Researcher: The difficulty with this site is that it is two surfaces in one. A greasy patch wants to be buried, yet charged and polar side chains ring it, and they lose water when a binder covers them. A binder has to supply oily side chains in the middle and matching partners at the rim. The target is a 3-demethylubiquinone-9 3-methyltransferase from Listeria, possibly a single domain of it.
The target sequence is: MAKLYSYLSYTNAKEALAYYEKVFGATKIVRVPVGEEQAEAFGMEKEHLEDTTIHASFTILGAELFCSDNFKGDLINGNQIWLMLDVNSEDEEAARKADMFFERVQDSGTVDVTMPYVEQFWGGKMGQFVDQYGIGWMLHSQPYSKLEN
The first template, a 91-residue minibinder, is: SAFINLILEVTMFILAALDAKIKDLLPPTDDPEDIEDKQKILIRLRRKIFRYWKKKGVKNEKQLLAAAEELFPELVADVEEFAAEMKAKHQ

Backbone model:
């Protein structure tokens, strides 16, 4: 049985992680930069070693994501893939955190809200936005007990 | 340079696999000390990985991928030992 991870690529993941911490309330941030000793062995420039991120992880609303700097040509933004954060609205703390999260992101002025986070006909809430890096996000909540029926 | 980017990318793949393994072996935690310990182990593994690249004298993709295949089981064992230590810490 396969597992799926979101692995995000940035021009500067160190700066992106700081943004997600400040604006999304990201937690559990672990970042692995290039070390100074590695630069000399392989002829890497010393000026930006600590700013270069080989691998990182971070958590938004309990969901863990991975990221790094881009080591593959130019970054290309598209609209084919969106990241959906899904929350059980029957968990009152999770539902409150989801509401606060969307409000925080919206109020930051750093994202393009394409769908406000409001109730929908299926009994849950849904909202969508594109962040300043061009990453599409959906926030969805619904009563999980009704999925079993 | 293209070779430097290849080294970084292969190292990234290894660290991503090891981080995914940590997530597989350990329950989620909110403890700041546990997050710090995860940071420390991943940095230690990065150092071991780069030391191995240097030891093998990798100069091209084929050599780099062969070295990675040789090293990876030891890195997995290191992660399993870390996970065991974390579990013992919280008993």
């Amino acid at each position: 049985m396969a597992k799926l991870y979101s692995y995000l690529s940035y021009t500067n993941a160190k700066e992106a992680l700081a943004y997600y911490e400040k604006v999304f309330g990201a937690t559990k941030i672990v970042r692995v930069p290039v070390g100074e000793e590695q630069a000399e062995a392989f002829g890497m420039e010393k000026e930006h070693l600590e700013d270069t991120t080989i691998h990182a992880s971070f958590t938004i609303l309990g969901a863990e994501l991975f990221c790094s700097d881009n080591f593959k040509g130019d970054l290309i933004n598209g609209n084919q893939i969106w990241l959906m954060l899904d929350v059980n609205s029957e968990d009152e703390e999770a539902a409150r955190k989801a509401d606060m999260f969307f409000e925080r992101v919206q109020d930051s002025g750093t994202v393009d809200v394409t769908m406000p986070y409001v109730e929908q006909f299926w009994g849950g809430k849904m909202g969508q936005f594109v962040d300043q890096y061009g990453i599409g996000w959906m926030l969805h909540s619904q009563p999980y007990s009704k999925l079993e029926n | 340079s293209a070779f430097i980017n290849l080294i970084l990318e292969v190292t990234m793949f290894i660290l991503a696999a090891l981080d995914a393994k940590i997530k597989d072996l350990l329950p989620p935690t909110d403890d700041p000390e546990d997050i710090e310990d995860k940071q420390k182990i991943l940095i230690r593994l990065r150092r071991k990985i780069f030391r191995y690249w240097k030891k093998k004298g990798v100069k091209n993709e084929k050599q780099l991928l062969a070295a990675a295949e040789e090293l990876f089981p030891e890195l997995v064992a290191d992660v399993e030992e870390f996970a065991a230590e974390m579990k013992a810490k919280h008993q």

Modeller: On the target, Val32, Phe42, Met44, Ile54 and Phe71 form most of the greasy part, while Lys3, Lys28, Glu64 and Lys72 bring charge. The binder covers them mainly with helices 1 and 2. Structures and effects alike are computed, not measured: every effect described here rests on the interface score that a structure prediction model gives.

Researcher: Start with the mutant that combines Met12Arg on helix 1 with Arg46Ser on helix 2.

Modeller: It ranks better than the template and replaces it. Met12 packs against the target's Tyr7, Ile54, Ser68 and Phe71; Arg12 keeps the first three. Arg46 lies on Val32 and Ile54 and hydrogen-bonds to the backbone of Pro33, whereas Ser46 hydrogen-bonds to Gln38 through both its backbone and its side chain. The gain may come from better-matched polar contacts, but the two swaps are not separated.

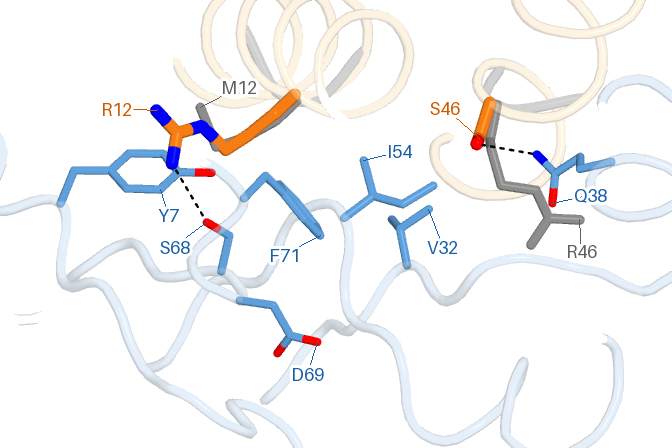
Met12Arg and Arg46Ser near target residues Tyr7, Gln38, Ile54 and Phe71, with the old side chains gray, the new ones orange and the target's residues blue. Here and below, any dashes link polar atoms that lie close in one sampled model; the description keeps to bonds found in a majority of the models.

Researcher: With Arg12 and Ser46 now in the template, take Ser46Leu together with Phe50Met, both on helix 2.

Modeller: This mutant is inferior by the score, so the template stays. Leu46 gives up both hydrogen bonds to Gln38 and packs on Val32 and Ile54 instead. Phe50 touches Gln38, Phe42, Met44 and Ile54; Met50 holds only the first two. Losing an aromatic ring and two polar contacts probably outweighs the added grease, though the pair can't be split.

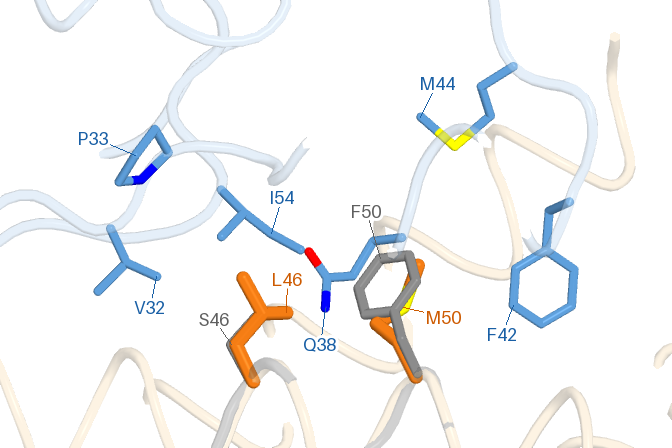
Ser46Leu and Phe50Met near target residues Val32, Gln38, Phe42, Met44 and Ile54.

Researcher: Next, two helix 1 positions: Arg12Asn with Ala16Val.

Modeller: Predicted affinity decreases, and the template is kept. Asn12 hydrogen-bonds to Tyr7 and to the backbone of Ile54, but it no longer packs on Tyr7 or Ser68. Val16 moves its contact from Tyr7 to Phe66. Asn is shorter than Arg and uncharged, which may be why new hydrogen bonds don't compensate; the Val16 swap could also contribute.

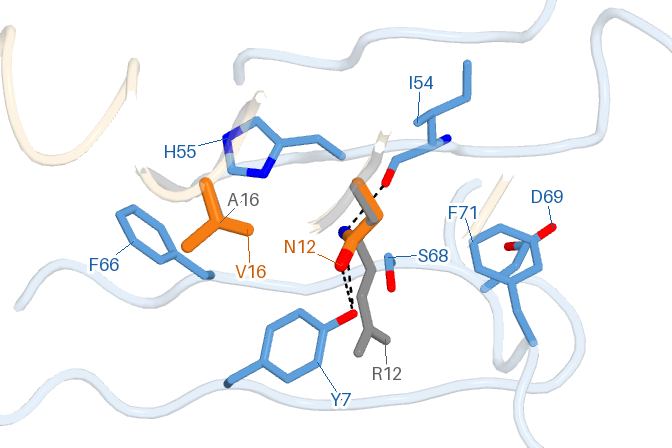
Arg12Asn and Ala16Val near target residues Tyr7, Ile54, Phe66 and Ser68.

Researcher: What about Asp19His on helix 1, paired with Trp53Phe on helix 2?

Modeller: The mutant is superior by the score and becomes the template. Asp19 hydrogen-bonds to His55 and packs on His55 and Phe66, but it sits close to Glu64, another negative charge. His19 keeps those contacts and adds a hydrogen bond to Glu64. Residue 53 packs on Phe42 either way, as Trp or as Phe. Relief of the acid-acid clash is a plausible reason, although the score covers both swaps together.

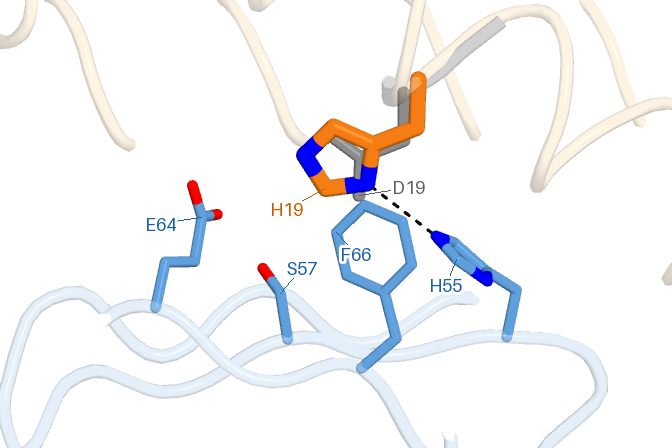
Asp19His near target residues His55, Glu64 and Phe66.

Researcher: Now Phe13Gln on helix 1 with Glu85Gly on helix 3. Neither residue has a steady contact with the target.

Modeller: Predicted affinity increases, and this mutant is the new template. Gln13 and Gly85 don't touch the target either. Nearby, Arg12 picks up packing on Phe71 and loses a hydrogen bond to Ser68. The contacts don't account for the gain, and nothing shows which swap matters.

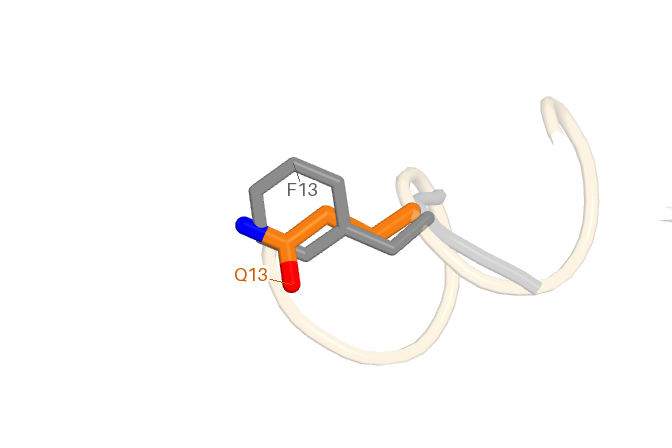
Phe13Gln on helix 1, with no target residue close enough to be drawn.

Researcher: Then Lys21Leu on helix 1 and Gln39Glu on helix 2.

Modeller: The score hardly moves, and the template stays. Position 21 has no steady target contact before or after. Gln39 packs on Val30 and hydrogen-bonds to the backbone of Arg31, and Glu39 does both as well. Glu is close to Gln in size, which fits the unchanged contacts.

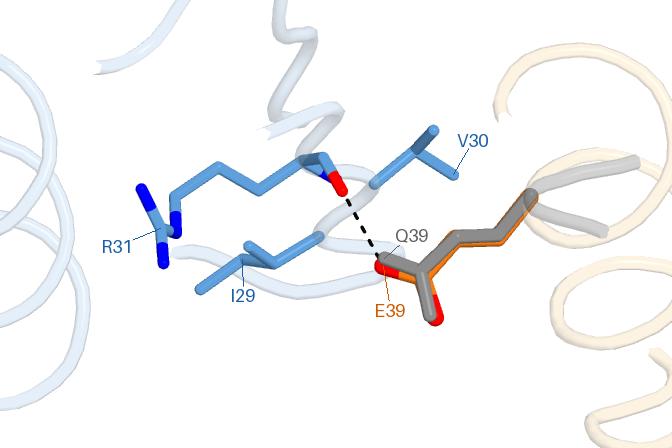
Gln39Glu near target residues Ile29, Val30 and Arg31.

Researcher: Consider Ile35Tyr with Ser46Ile, both on helix 2.

Modeller: This one ranks far worse, so the template is unchanged. Tyr35 keeps the packing on Lys28 and adds Val30. Ile46 packs on Val32, Gln38 and Ile54 but drops both of Ser46's hydrogen bonds to Gln38. Elsewhere, Lys38 loses its salt bridge with Glu64. The lost polar contacts are a likely part of the penalty, but Tyr35 may share the blame.

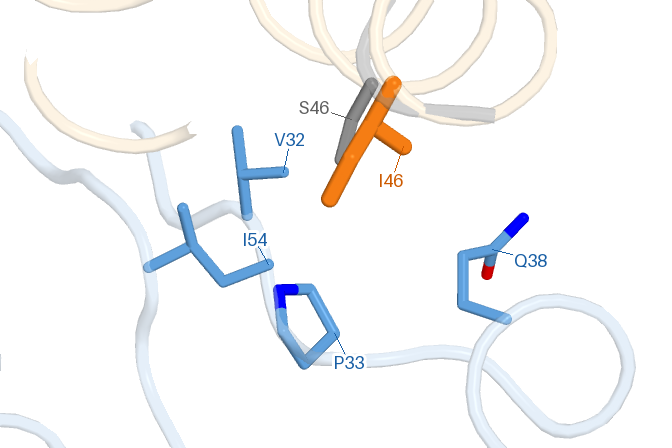
Ser46Ile near target residues Val32, Pro33, Gln38 and Ile54.

Researcher: Gln39Glu comes up again, this time with Ala20Val on helix 1.

Modeller: There is no real change by the score, and the template remains. Ala20 only grazes Tyr5, while Val20 packs on Tyr5 and Phe66. Glu39 again keeps the packing on Val30 and the hydrogen bond to the backbone of Arg31. The extra oily contact from Val20 doesn't translate into a better rank, and the contacts don't say why.

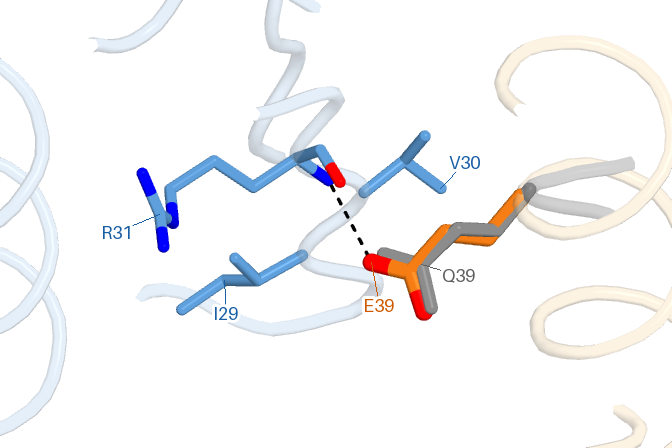
Gln39Glu in the mutant with Ala20Val, near target residues Ile29, Val30 and Arg31.

Researcher: Two more on helix 1: Leu8Asp and Lys23Ile.

Modeller: Predicted affinity decreases sharply, and the template is retained. Leu8 packs on Met44, Ile54 and Phe71; Asp8 reaches only Phe71. Lys23 packs on Tyr5, Glu64 and Phe66 and forms a salt bridge with Glu64; Ile23 keeps Tyr5 and Phe66 but loses Glu64 altogether. A charge in a greasy pocket and a lost ion pair are both unfavorable, and this mutant can't apportion the damage.

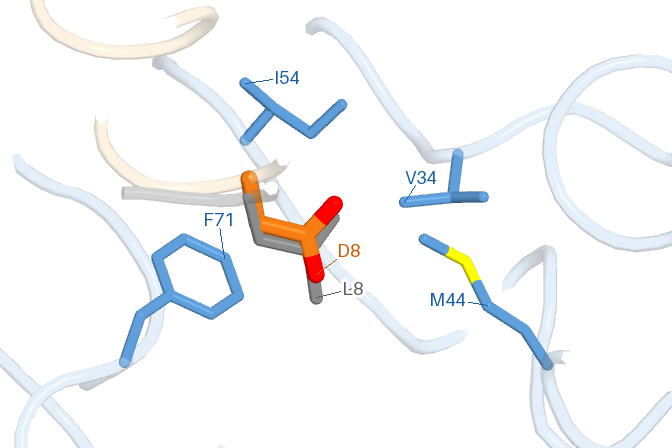
Leu8Asp near target residues Val34, Met44, Ile54 and Phe71.

Researcher: What does Leu15Tyr with Ala16Ser do, again on helix 1?

Modeller: It is far inferior by the score, and the template holds. Yet Tyr15 packs on the same Val32, Ile54 and His55 as Leu15, and Ser16 stays on Tyr7 as Ala16 does. The losses are elsewhere: Arg12 leaves Phe71, and the backbone of Ser46 loses its hydrogen bond to Gln38. Tyr is bulkier than Leu, so it may disturb the fit around it, but that is only an inference.

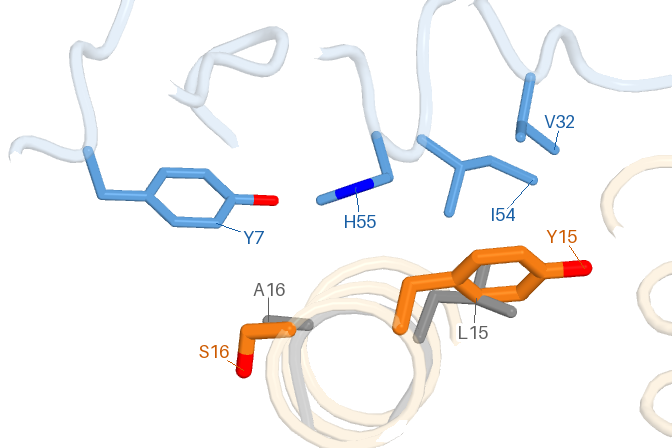
Leu15Tyr and Ala16Ser near target residues Tyr7, Val32, Ile54 and His55.

Researcher: Leu8Ile is a much gentler change at position 8. It comes with Asp30Ser, in the loop between helices 1 and 2.

Modeller: This mutant also ranks far worse, leaving the template in place. Ile8 still packs on Met44, Ile54 and Phe71. Ser30 gives up Asp30's salt bridge with Lys28 and scarcely meets it. Ile has the same number of carbons as Leu but a different shape, so either a poorer fit or the missing charge pair could be responsible.

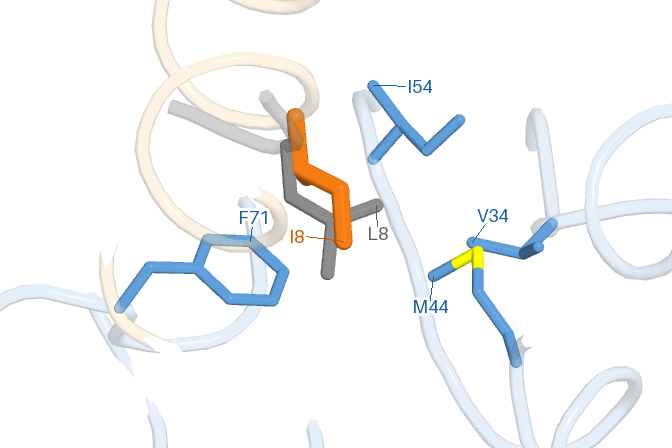
Leu8Ile near target residues Val34, Met44, Ile54 and Phe71.

Researcher: Try Asn5Asp and Arg12Lys, both on helix 1.

Modeller: The mutant ranks level with the template, which is kept. Residue 5 makes only slight contact with Phe71, as Asn or as Asp. Lys12 packs on Tyr7, Ile54, Ser68 and Phe71, exactly as Arg12 does. Lys is also long and positively charged, which probably explains why it can stand in for Arg.

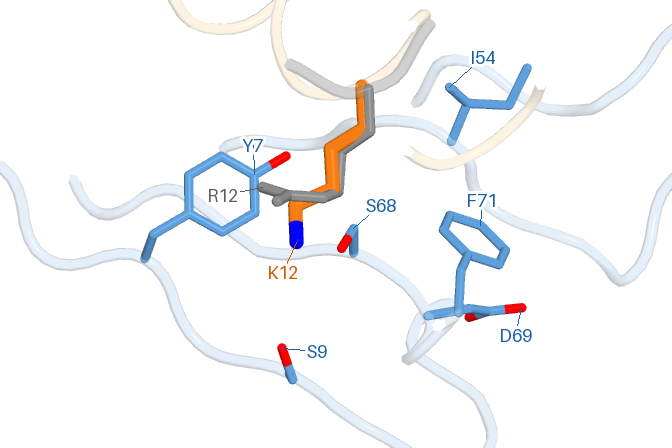
Arg12Lys near target residues Tyr7, Ile54, Ser68 and Phe71.

Researcher: Next is Asp24Asn, near the end of helix 1, with Lys54Gly on helix 2.

Modeller: Predicted affinity decreases, so the template stands. Asp24 forms a salt bridge with Lys3; Asn24 has only a hydrogen bond to it. Lys54 packs on Ala41, while Gly54, with no side chain, comes just within reach of Phe42. Losing the charge pair and losing the side chain are both reasonable causes, and they are not separated.

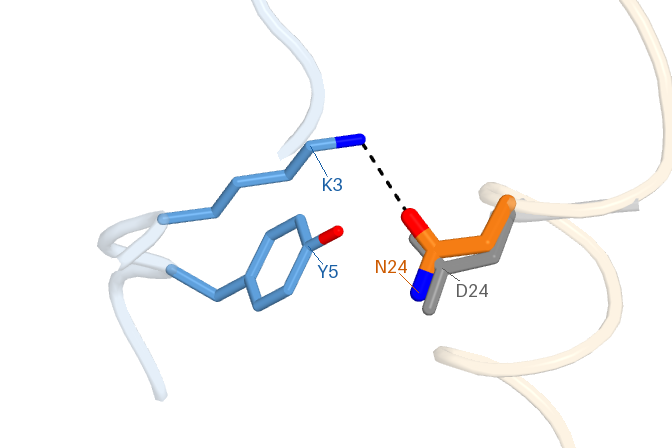
Asp24Asn near target residues Lys3 and Tyr5.

Researcher: How does Ala16Pro fare with Ile43Lys on helix 2?

Modeller: It ranks worse, and the template is not replaced. Pro16 actually touches more of the target, packing on His55 and Phe66 as well as Tyr7. Lys43 keeps Val32 but loses Pro33, which Ile43 also covers. Proline tends to disrupt a helix, so its extra contacts may come at a cost, and a charged residue replacing an oily one may add to it.

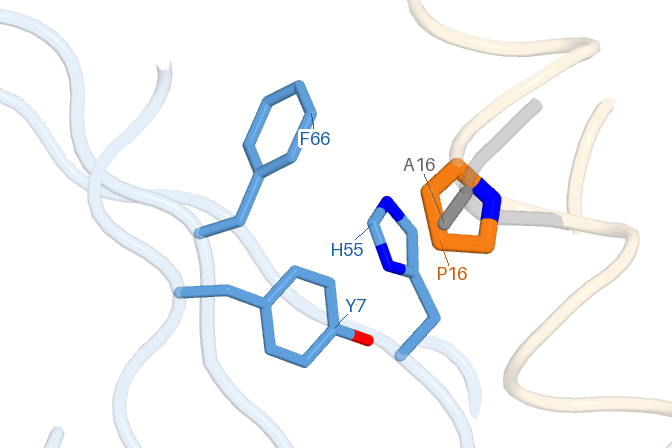
Ala16Pro near target residues Tyr7, His55 and Phe66.

Researcher: Now two acids side by side on helix 1: Ile7Asp and Leu8Glu.

Modeller: The result is far worse by the score, and the template carries on. In the template Ile7 packs on Phe42, and Leu8 on Met44, Ile54 and Phe71. For the mutant the model can't settle on a reliable placement of the binder, so its individual contacts mean little. Two negative charges facing oily residues would be expected to weaken the interface.

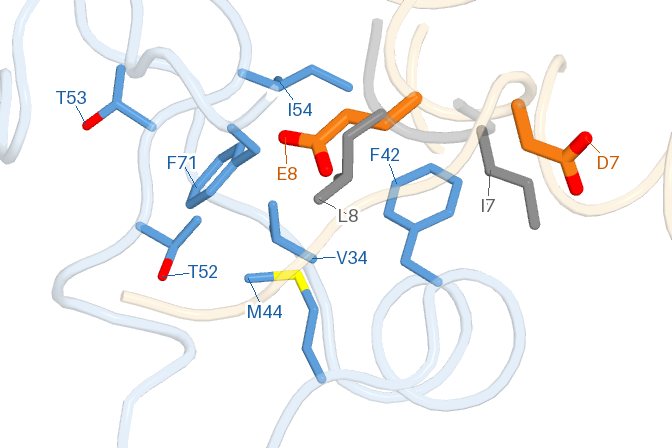
Ile7Asp and Leu8Glu near target residues Phe42, Met44, Ile54 and Phe71.

Researcher: Then Glu9Arg on helix 1 with Leu42Met on helix 2.

Modeller: This mutant is inferior by the score; the template stays. Glu9 packs on Lys72, its opposite in charge. Arg9 gains packing on Phe71 and a hydrogen bond to that residue's backbone, but it puts a positive charge beside Lys72. Leu42 hardly meets Val30 and Val32, and Met42 packs on Val30. Like-charge repulsion at Lys72 is the likelier problem, without proof that it acts alone.

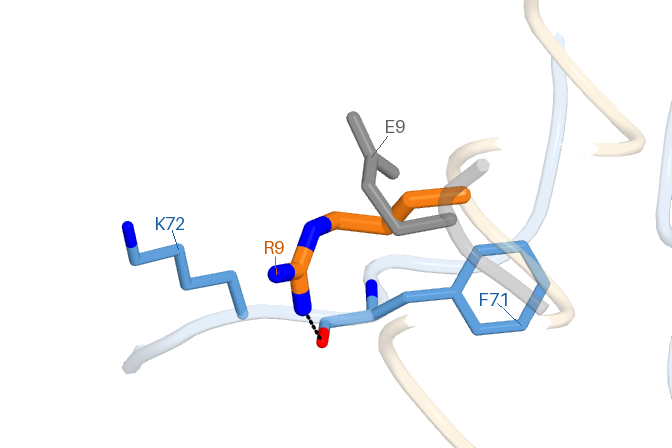
Glu9Arg near target residues Phe71 and Lys72.

Researcher: His19Met on helix 1 comes with Tyr52Lys on helix 2, where residue 52 has no steady target contact.

Modeller: Predicted affinity drops a long way, and the template is kept. Met19 still packs on His55 and Phe66 but loses His19's hydrogen bond to His55. Lys52 stays clear of the target, like Tyr52. Lys38 also loses its salt bridge with Glu64. The missing polar contact at position 19 is the most visible local cause, though Lys52 can't be excluded.

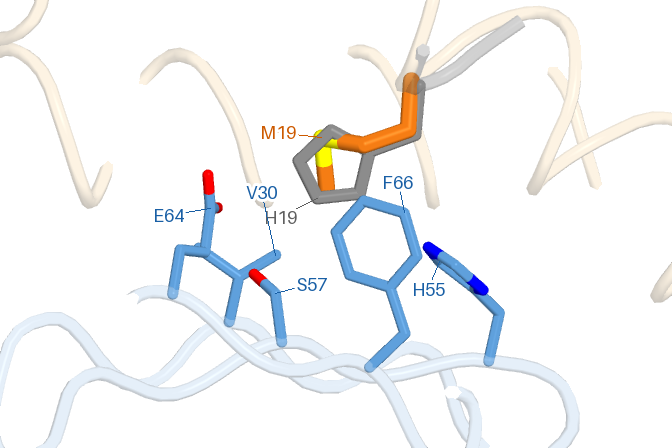
His19Met near target residues His55, Glu64 and Phe66.

Researcher: Position 8 once more: Leu8Val, alongside Gln39Glu.

Modeller: The mutant ranks far below the template, which remains. Val8 packs only on Phe71, so Met44 and Ile54 lose the contact that Leu8 gives them. Glu39 behaves as Gln39 does, and it sits in two other mutants that score level with the template. That points to Leu8Val as the main cause, probably because Val is a carbon shorter.

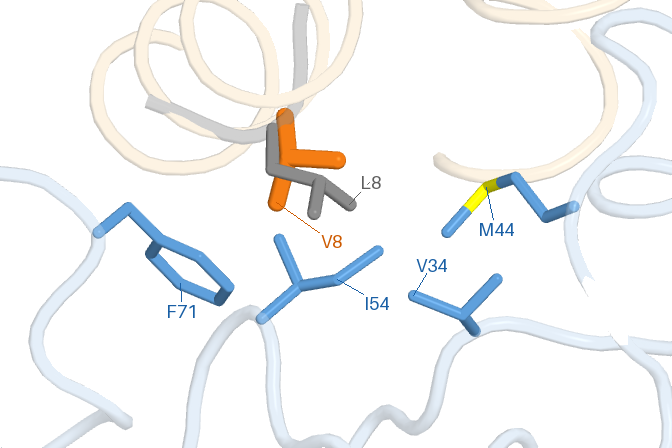
Leu8Val near target residues Met44, Ile54 and Phe71.

Researcher: And Lys38Met with Arg47Asn, both on helix 2?

Modeller: The two are about equal by the score, and the template is unchanged. Lys38 has a salt bridge with Glu64; Met38 packs on Val30 instead. Arg47 only skims Gln38, while Asn47 hydrogen-bonds to it. Glu64 still has its salt bridge with Lys23, which may be why losing the one from Lys38 is tolerated.

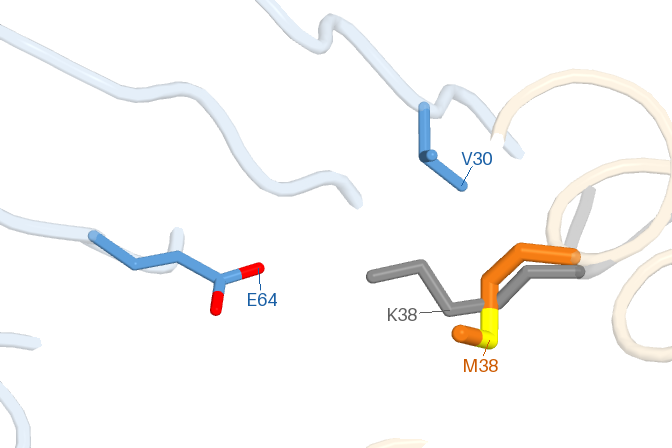
Lys38Met near target residues Val30 and Glu64.

Researcher: Which sequence comes out on top overall?

Modeller: The mutant that brought in Phe13Gln and Glu85Gly, which also carries Met12Arg, Arg46Ser, Asp19His and Trp53Phe. It ranks far better than the starting design, and its predicted interface is confident. Whether it binds in reality is unknown.
The final sequence is: SAFINLILEVTRQILAALHAKIKDLLPPTDDPEDIEDKQKILIRLSRKIFRYFKKKGVKNEKQLLAAAEELFPELVADVEEFAAGMKAKHQ

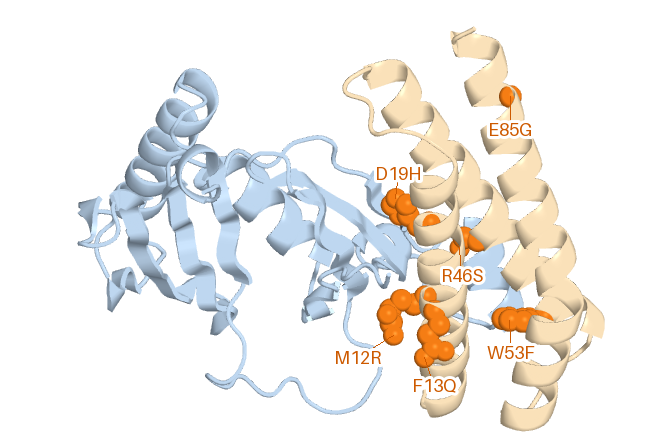
The whole final complex, with the target pale blue, the binder pale orange and the side chains that differ from the start shown as orange spheres.

Researcher: So what does this target want from a binder?

Modeller: The predictions favor an oily core on helix 1. Leu8 is the clearest case: Asp, Glu, Ile and Val there all sit in mutants that rank far worse, so even a modest change of shape looks risky, although each came with a partner swap. Ile7 and Leu15 also belong to that core, and Phe50 and Phe53 on helix 2 cover Phe42. Acids facing this patch are best avoided.

Around the core, the side chains should answer the target's charges. Position 12 seems to want a long, positive residue, Arg or Lys. At 19, His suits His55 and Glu64 better than Asp or Met appears to. Lys23 pairs with Glu64, Asp24 with Lys3 and Asp30 with Lys28, and the mutants that lose these pairings all rank worse, each with a second swap involved. A positive charge at 9, next to Lys72, looks unwise.

On helix 2, Ser46 with its hydrogen bonds to Gln38 is favored over Leu or Ile, even though both of those add oily contact. Position 16 is best left as Ala, since Val, Ser and Pro all appear in losing mutants, never alone. Positions 38 and 39 are more forgiving: Met or Lys at the first and Gln or Glu at the second score about the same. The broader lesson is that more contacts don't guarantee a better rank; what matters more is whether each side chain suits the residue it faces.